The starting design is a 93-residue minibinder, modelled with its first and fourth helices lying against the target, a cytotoxic translational repressor of a toxin-antitoxin stability system from Pseudonocardiales.

Starting design: NFLSKNSPEYKKKRDEFRKKARKFIKLYFRGKLSEKVKKEIDEFLQEALNVARRLGDPKMIKEIKEIKEMAKESDEAMYEALTMVLPVFAPPQ

Target: MAYRIVTDPRVLDQIRKLPDDVLDDFVEVYDFLELVPWSAPPYNIAKPDGPMRQLDFAEGRGCVTYLVLDDQDRVDVLDVTWLG

Co-folded model of the target and the binder:
Amino acid sequence: MAYRIVTDPRVLDQIRKLPDDVLDDFVEVYDFLELVPWSAPPYNIAKPDGPMRQLDFAEGRGCVTYLVLDDQDRVDVLDVTWLG
Amino acid sequence: NFLSKNSPEYKKKRDEFRKKARKFIKLYFRGKLSEKVKKEIDEFLQEALNVARRLGDPKMIKEIKEIKEMAKESDEAMYEALTMVLPVFAPPQ
Repeated sequence: MAYRIVTDPRVLDQIRKLPDDVLDDFVEVYDFLELVPWSAPPYNIAKPDGPMRQLDFAEGRGCVTYLVLDDQDRVDVLDVTWLG
Repeated sequence: NFLSKNSPEYKKKRDEFRKKARKFIKLYFRGKLSEKVKKEIDEFLQEALNVARRLGDPKMIKEIKEIKEMAKESDEAMYEALTMVLPVFAPPQ
């Protein structure tokens, strides 16, 4: 079963601020989070198996930080950062 | 008529549904959920339900019915409903 994506209202505001062409790249991230969320690098390199992951998008100009909750088949999107 | 999850017809419909869900999600983030677009989303969710019925998959049918009811509650609930369509129509891993 694939993962359900839950997005904090503060993160929705972060996504709304993405440029239009970047939003196209970001929406493809939903497939990654839904199907293979463990494939991204760990947020904390000292905890490589930790459930907090960080995935780059738009050729490294953006980054999504999320938490994988395997017991609930859920991914919580915690932060979307656009670096420009 | 009945439909198999292994058929080319279903795989095409699955991929189309996922593309449409992503399109509508982008419209949500751009503040473009007009009444016309909301009608298109409702028609899209009904089409997804019809496909689930042709598959004879009671779990999918129940999930899509719940998604359709959630989508009526607000624009944010409609966004959440659209994100829930993706795992319902997940491709095999």

On binder helix 1, R18, R22, K26 and R30 form salt bridges along an acidic stretch made of target D20, D24, D31 and E34. Binder F29 nestles against target L12, I15 and L23, while binder Y28 hydrogen-bonds to target R16. From helix 4, E76, Y79, T83, M84, L86 and P87 cover a surface that includes target R4, T7, L12 and Y30.

All structures and outcomes here come from computation, and none has been measured.

## Round 1: E76W

How does E76W compare with the starting design? It is predicted to perform far worse. Binder E76, on helix 4, rests against target L12, but with tryptophan there the complex cannot be modelled reliably. The bulky ring may not fit, and glutamate stays.

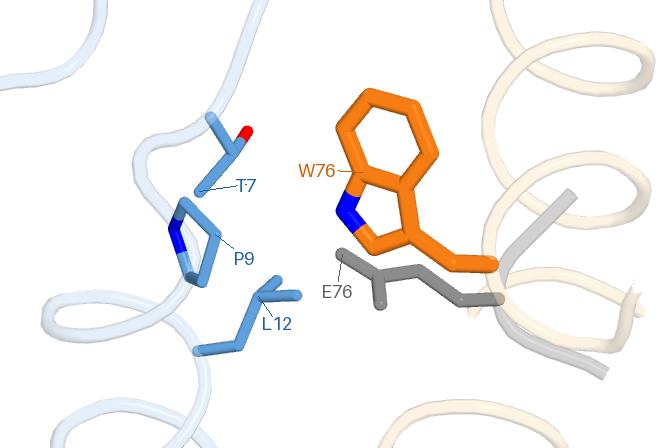
E76W is shown near target T7, P9 and L12, with the old side chain gray, the new one orange and target residues blue. Dashes in these pictures mark polar contacts in a single prediction; only those that persist from model to model count as bonds in the text.

## Round 2: L86I

What effect does L86I have on binding? The prediction is unfavourable. This helix 4 side chain trades its contact with target Y30 for one with target E34, and binder P87 loses target A2. Isoleucine branches closer to the backbone, which may keep it from reaching the aromatic ring. Leucine stays.

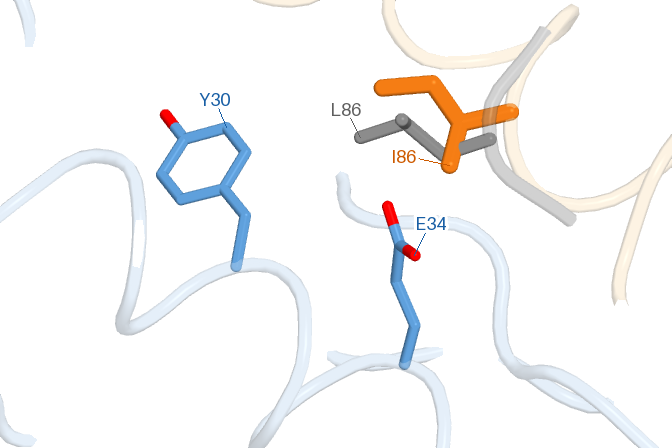
L86I is shown with target Y30 and E34.

## Round 3: I25L

Does I25L build on the starting design or undermine it? It badly undermines predicted binding and is dropped. Binder I25, on helix 1, has no consistent contact with the target at this stage, yet the leucine variant finds no dependable placement. The contacts do not explain this loss.

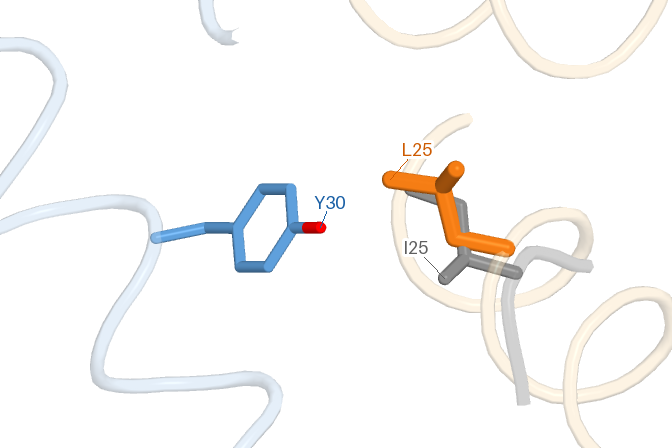
I25L is shown with target Y30.

## Round 4: Y28F

Would the Y28F variant bind better or worse? Better, the prediction says. Without its hydroxyl, this helix 1 ring gives up a hydrogen bond to target R16 and settles against target L12. Binder E76 meanwhile leaves that leucine to form a salt bridge with target R16. Pairing nonpolar with nonpolar and charge with charge plausibly explains the gain. Y28F is carried forward.

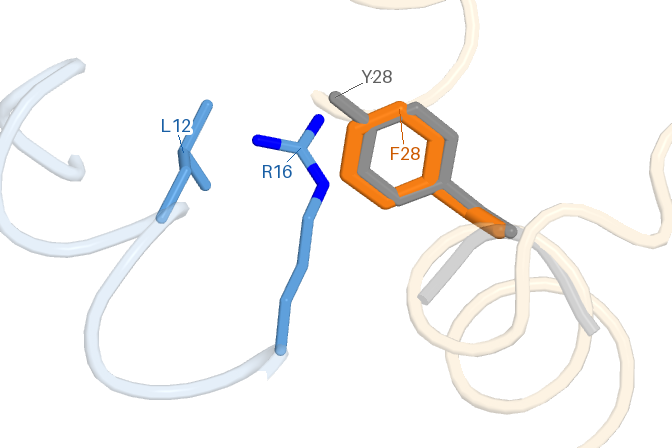
Y28F is shown with target L12 and R16.

## Round 5: M70F

Is M70F good or bad news for the best design so far? Bad news, as predicted binding falls. Binder M70, on helix 3, only grazes target R4, and phenylalanine finds no lasting partner. Binder R22 gains contact with target V27, but binder E76 loses its salt bridge and binder L86 leaves target Y30. The ring may shift neighbouring helices, and methionine stays.

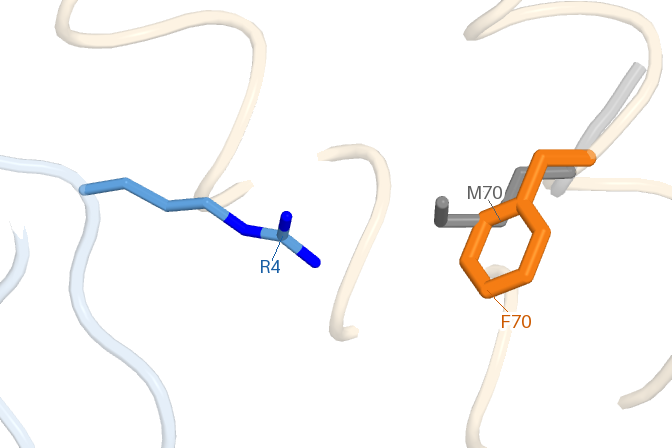
M70F is shown with target R4.

## Round 6: R30I

How does R30I measure up to the best design so far? It is predicted to fall far short. Binder R30, on helix 1, hydrogen-bonds to the backbone of target R16, L18 and P19, pairs with target D20 and lies against target L23. Short, uncharged isoleucine merely brushes the latter two, and binder K26 also loses target L23. Losing the polar network is the likely cost, and arginine stays.

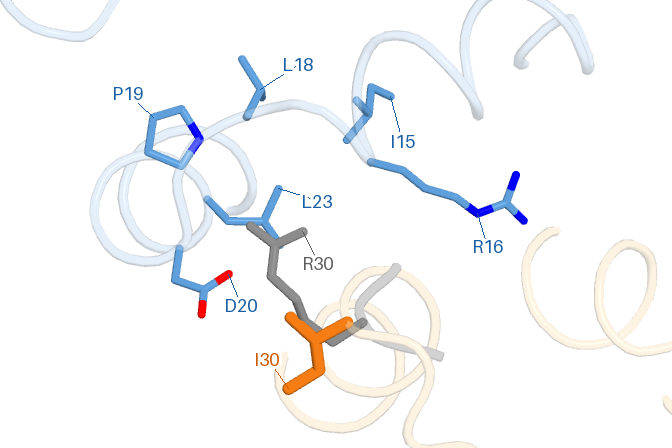
R30I is shown with target R16, L18, P19, D20 and L23.

## Round 7: F29L

What does F29L do to binding? Predicted binding suffers greatly. Binder F29, on helix 1, covers the hydrophobic patch of target L12, I15 and L23, whereas the variant yields no trustworthy arrangement. Leucine is also hydrophobic, but may be too small to span the patch. The mutation is dropped.

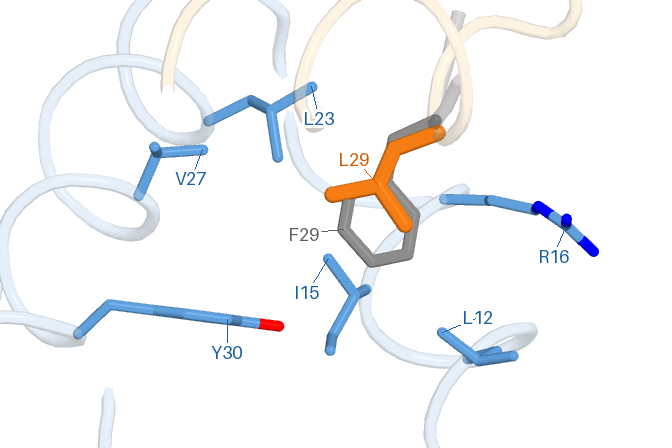
F29L is shown with target L12, I15, L23 and nearby residues.

## Round 8: T83L

Does T83L undermine what the best design so far does well? No, it is predicted to build on it. In that design, T83 on helix 4 hydrogen-bonds to the backbone of target I5. Leucine instead presses against target I5 and Y30, while binder P87 loosens from target A2. The added nonpolar contact appears to outweigh these losses. T83L is kept alongside Y28F.

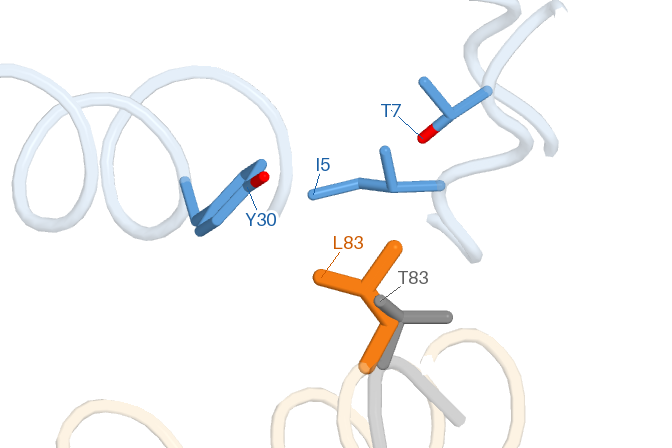
T83L is shown with target I5, T7 and Y30.

## Round 9: Y79E

Should Y79E bind better or worse than the best design so far? Far worse, by prediction. Binder Y79, on helix 4, hydrogen-bonds to target T7 and Y30 and sits against target T7 and L12. With glutamate, no reliable complex emerges, perhaps because a charge replaces the ring in a partly nonpolar site. Tyrosine stays.

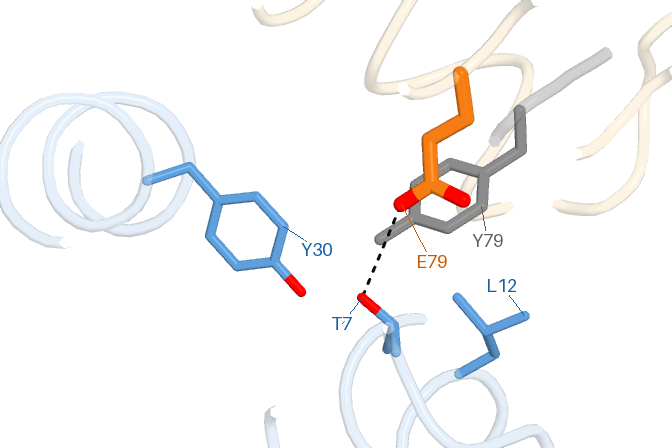
Y79E is shown with target T7, L12 and Y30.

## Round 10: F29Q

What sort of news is F29Q for binding? Very bad news, according to the prediction. The binder can no longer be placed with confidence. Polar glutamine is probably a poor substitute for a ring against target L12, I15 and L23, and the mutation is dropped.

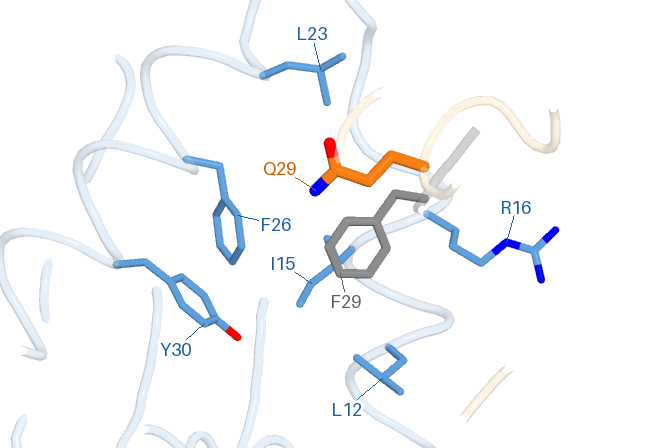
F29Q is shown with target L12, I15, L23 and nearby residues.

## Round 11: P87K

How does P87K compare with the best design so far? It is predicted to roughly match it. Binder P87, on helix 4, only skims target A2, Y3, R4 and E34. Lysine lies along the first three and makes a backbone hydrogen bond with the last, while binder Q93 reaches target L35. These extra contacts bring no clear benefit, so proline stays.

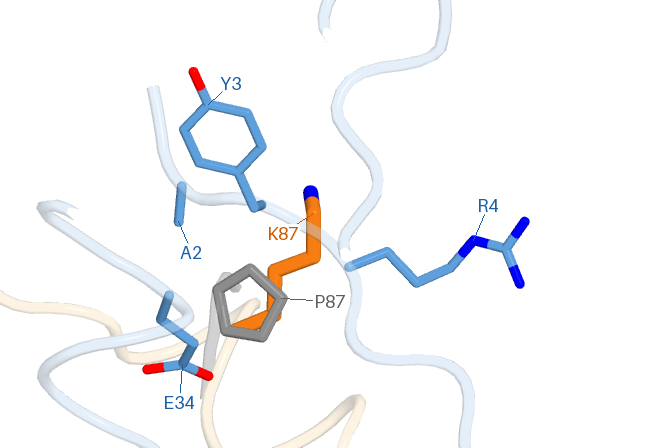
P87K is shown with target A2, Y3, R4 and E34.

## Round 12: R30L

What is the effect of R30L? Unfavourable, with weaker predicted binding. Leucine keeps contact with target D20 and L23, but lacks arginine's salt bridge and its hydrogen bonds to the target backbone. Binder K26 also loses target V27. Packing alone seems insufficient here, and arginine stays.

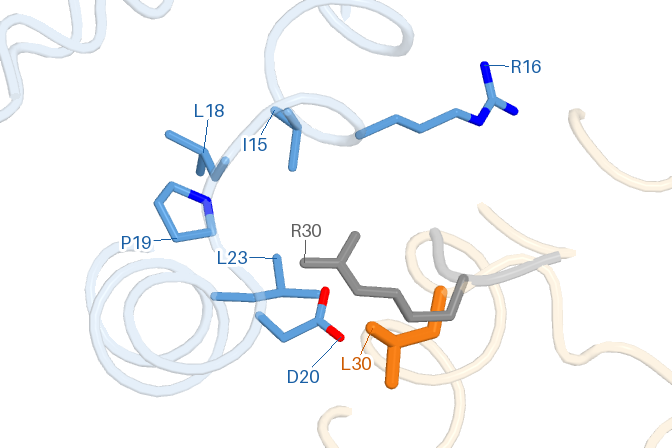
R30L is shown with target R16, L18, D20 and L23.

## Round 13: L83V

Does L83V undermine the best design so far? No, its predicted binding keeps pace. Valine touches target I5 and Y30 just as leucine does, suggesting that nonpolar character matters more here than exact size. With no clear gain, leucine is retained.

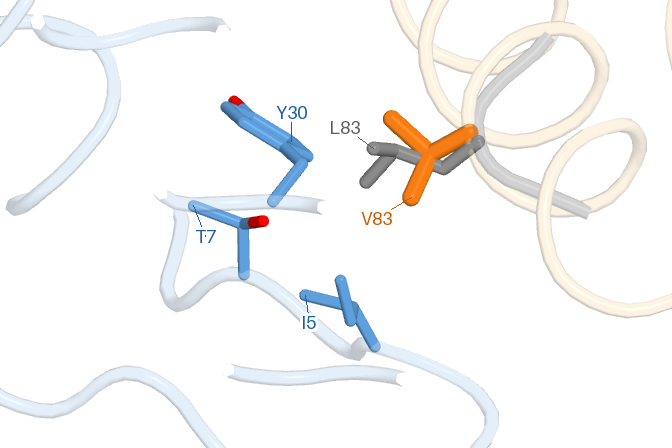
L83V is shown with target I5, T7 and Y30.

## Round 14: R22K

Is the R22K variant expected to bind better or worse? Better, as predicted binding improves. Binder R22, on helix 1, forms a salt bridge with target D31. Lysine preserves it and also engages target E28, so its charge may sit more favourably between these acids. R22K joins Y28F+T83L.

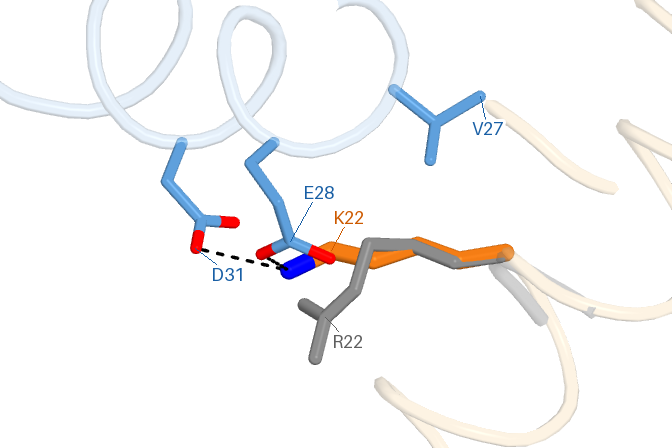
R22K is shown with target V27, E28 and D31.

## Round 15: Y79I

Is Y79I good or bad news for binding? Bad news, with a large predicted drop. Isoleucine still touches target L12 but cannot hydrogen-bond to target T7 or Y30. Binder I25, by now resting on target Y30, loses that contact, and binder L83 leaves target I5. Binder F28 shifts from target L12 to target R16, and binder K22 picks up target V27. Tyrosine apparently helps seat both helices, and it stays.

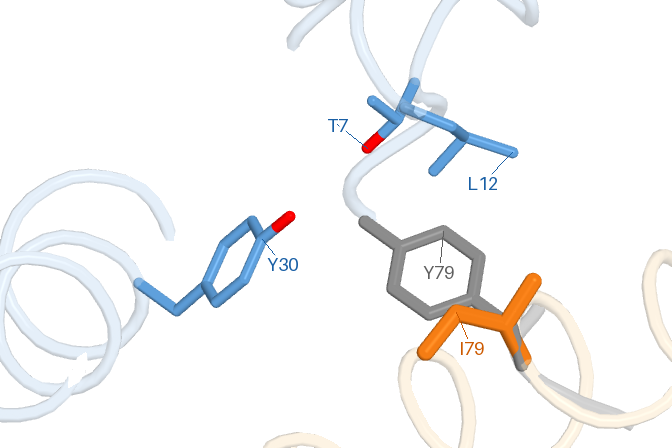
Y79I is shown with target T7, L12 and Y30.

## Round 16: F29L

How does F29L fare now that T83L+R22K are also present? It is predicted to perform far below the best design so far. Leucine reaches target I15 and L23 but misses target L12, supporting the idea that it is too small. Binder I25 and L86 lose target Y30, and binder K26 loses target L23. New contacts of binder K22 with target V27 and binder F28 with target R16 do not compensate. Phenylalanine stays.

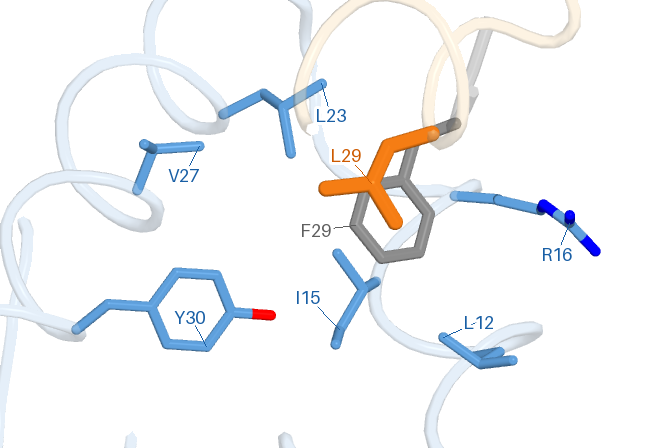
F29L is shown with target L12, I15, R16, L23, V27 and Y30.

## Round 17: E76N

What effect does E76N have? A roughly neutral one on predicted binding. Binder E76 is back against target L12 in the best design so far, and asparagine only brushes target L12 and R16. The negative charge therefore seems dispensable, though glutamate is retained.

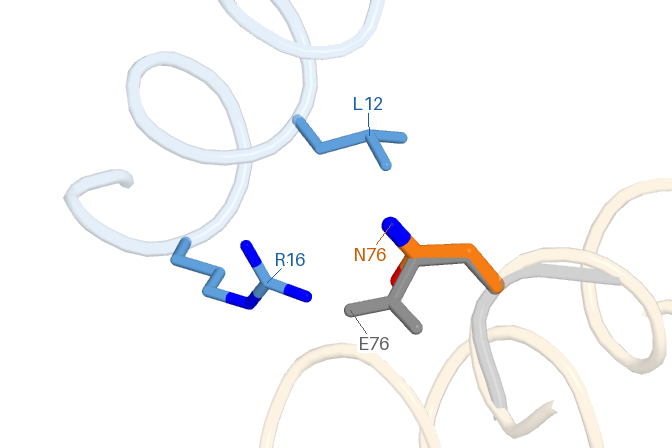
E76N is shown with target L12 and R16.

## Round 18: R30W

Does R30W build on the best design so far or undermine it? It undermines predicted binding. Tryptophan hydrogen-bonds to target D20 and lies against it and target L23, but the salt bridge and the bonds to the target backbone disappear. Binder L86 also leaves target Y30. As with isoleucine and leucine, arginine's polar network seems hard to replace, and the mutation is dropped.

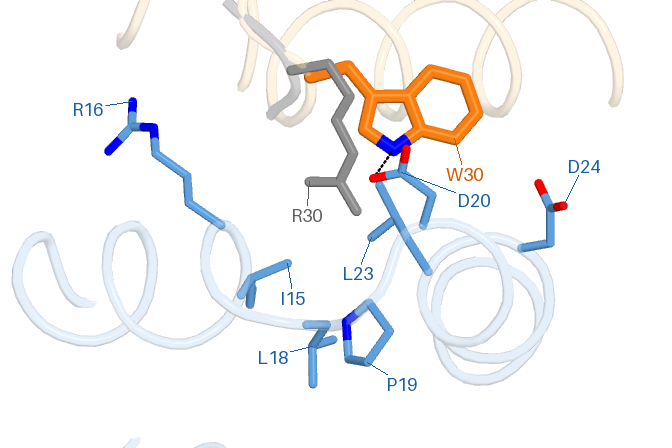
R30W is shown with target R16, L18, D20 and L23.

## The resulting design

The best design overall carries R22K+Y28F+T83L. Its interface is modelled with confidence, and it is predicted to bind far better than the starting design.

Final design: NFLSKNSPEYKKKRDEFRKKAKKFIKLFFRGKLSEKVKKEIDEFLQEALNVARRLGDPKMIKEIKEIKEMAKESDEAMYEALLMVLPVFAPPQ

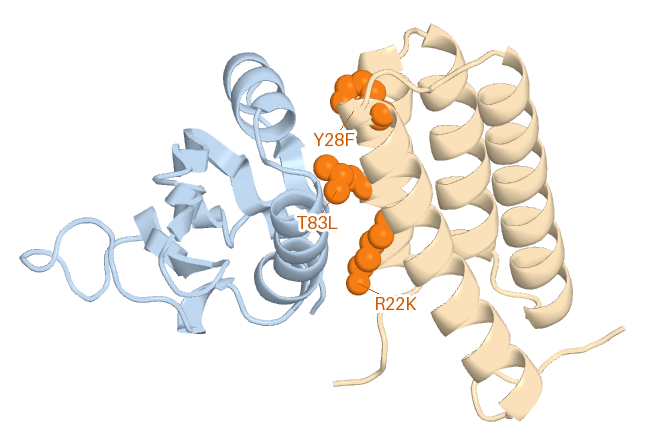
The whole final complex is shown with the target pale blue, the binder pale orange and the side chains changed by R22K+Y28F+T83L as orange spheres.

## What this target wants

The predictions favour positive charges at binder positions 18, 22, 26 and 30, facing the target's acidic stretch. Lysine does better at 22, while 30 prefers arginine, which engages both target D20 and the nearby backbone.

They also favour phenylalanine at binder positions 28 and 29 over the hydrophobic patch around target L12, and tyrosine at 79 for both packing and hydrogen bonding. Around target Y30, the preferred binder residues are isoleucine at 25, leucine or valine at 83, and leucine at 86. Binder positions 76 and 87 tolerate asparagine and lysine respectively, without benefit.

The predictions argue against removing the rings at binder positions 29 and 79, removing the charge at 30, or adding bulky aromatics at 70 and 76. Even exchanging leucine and isoleucine at 25 or 86 weakens predicted binding.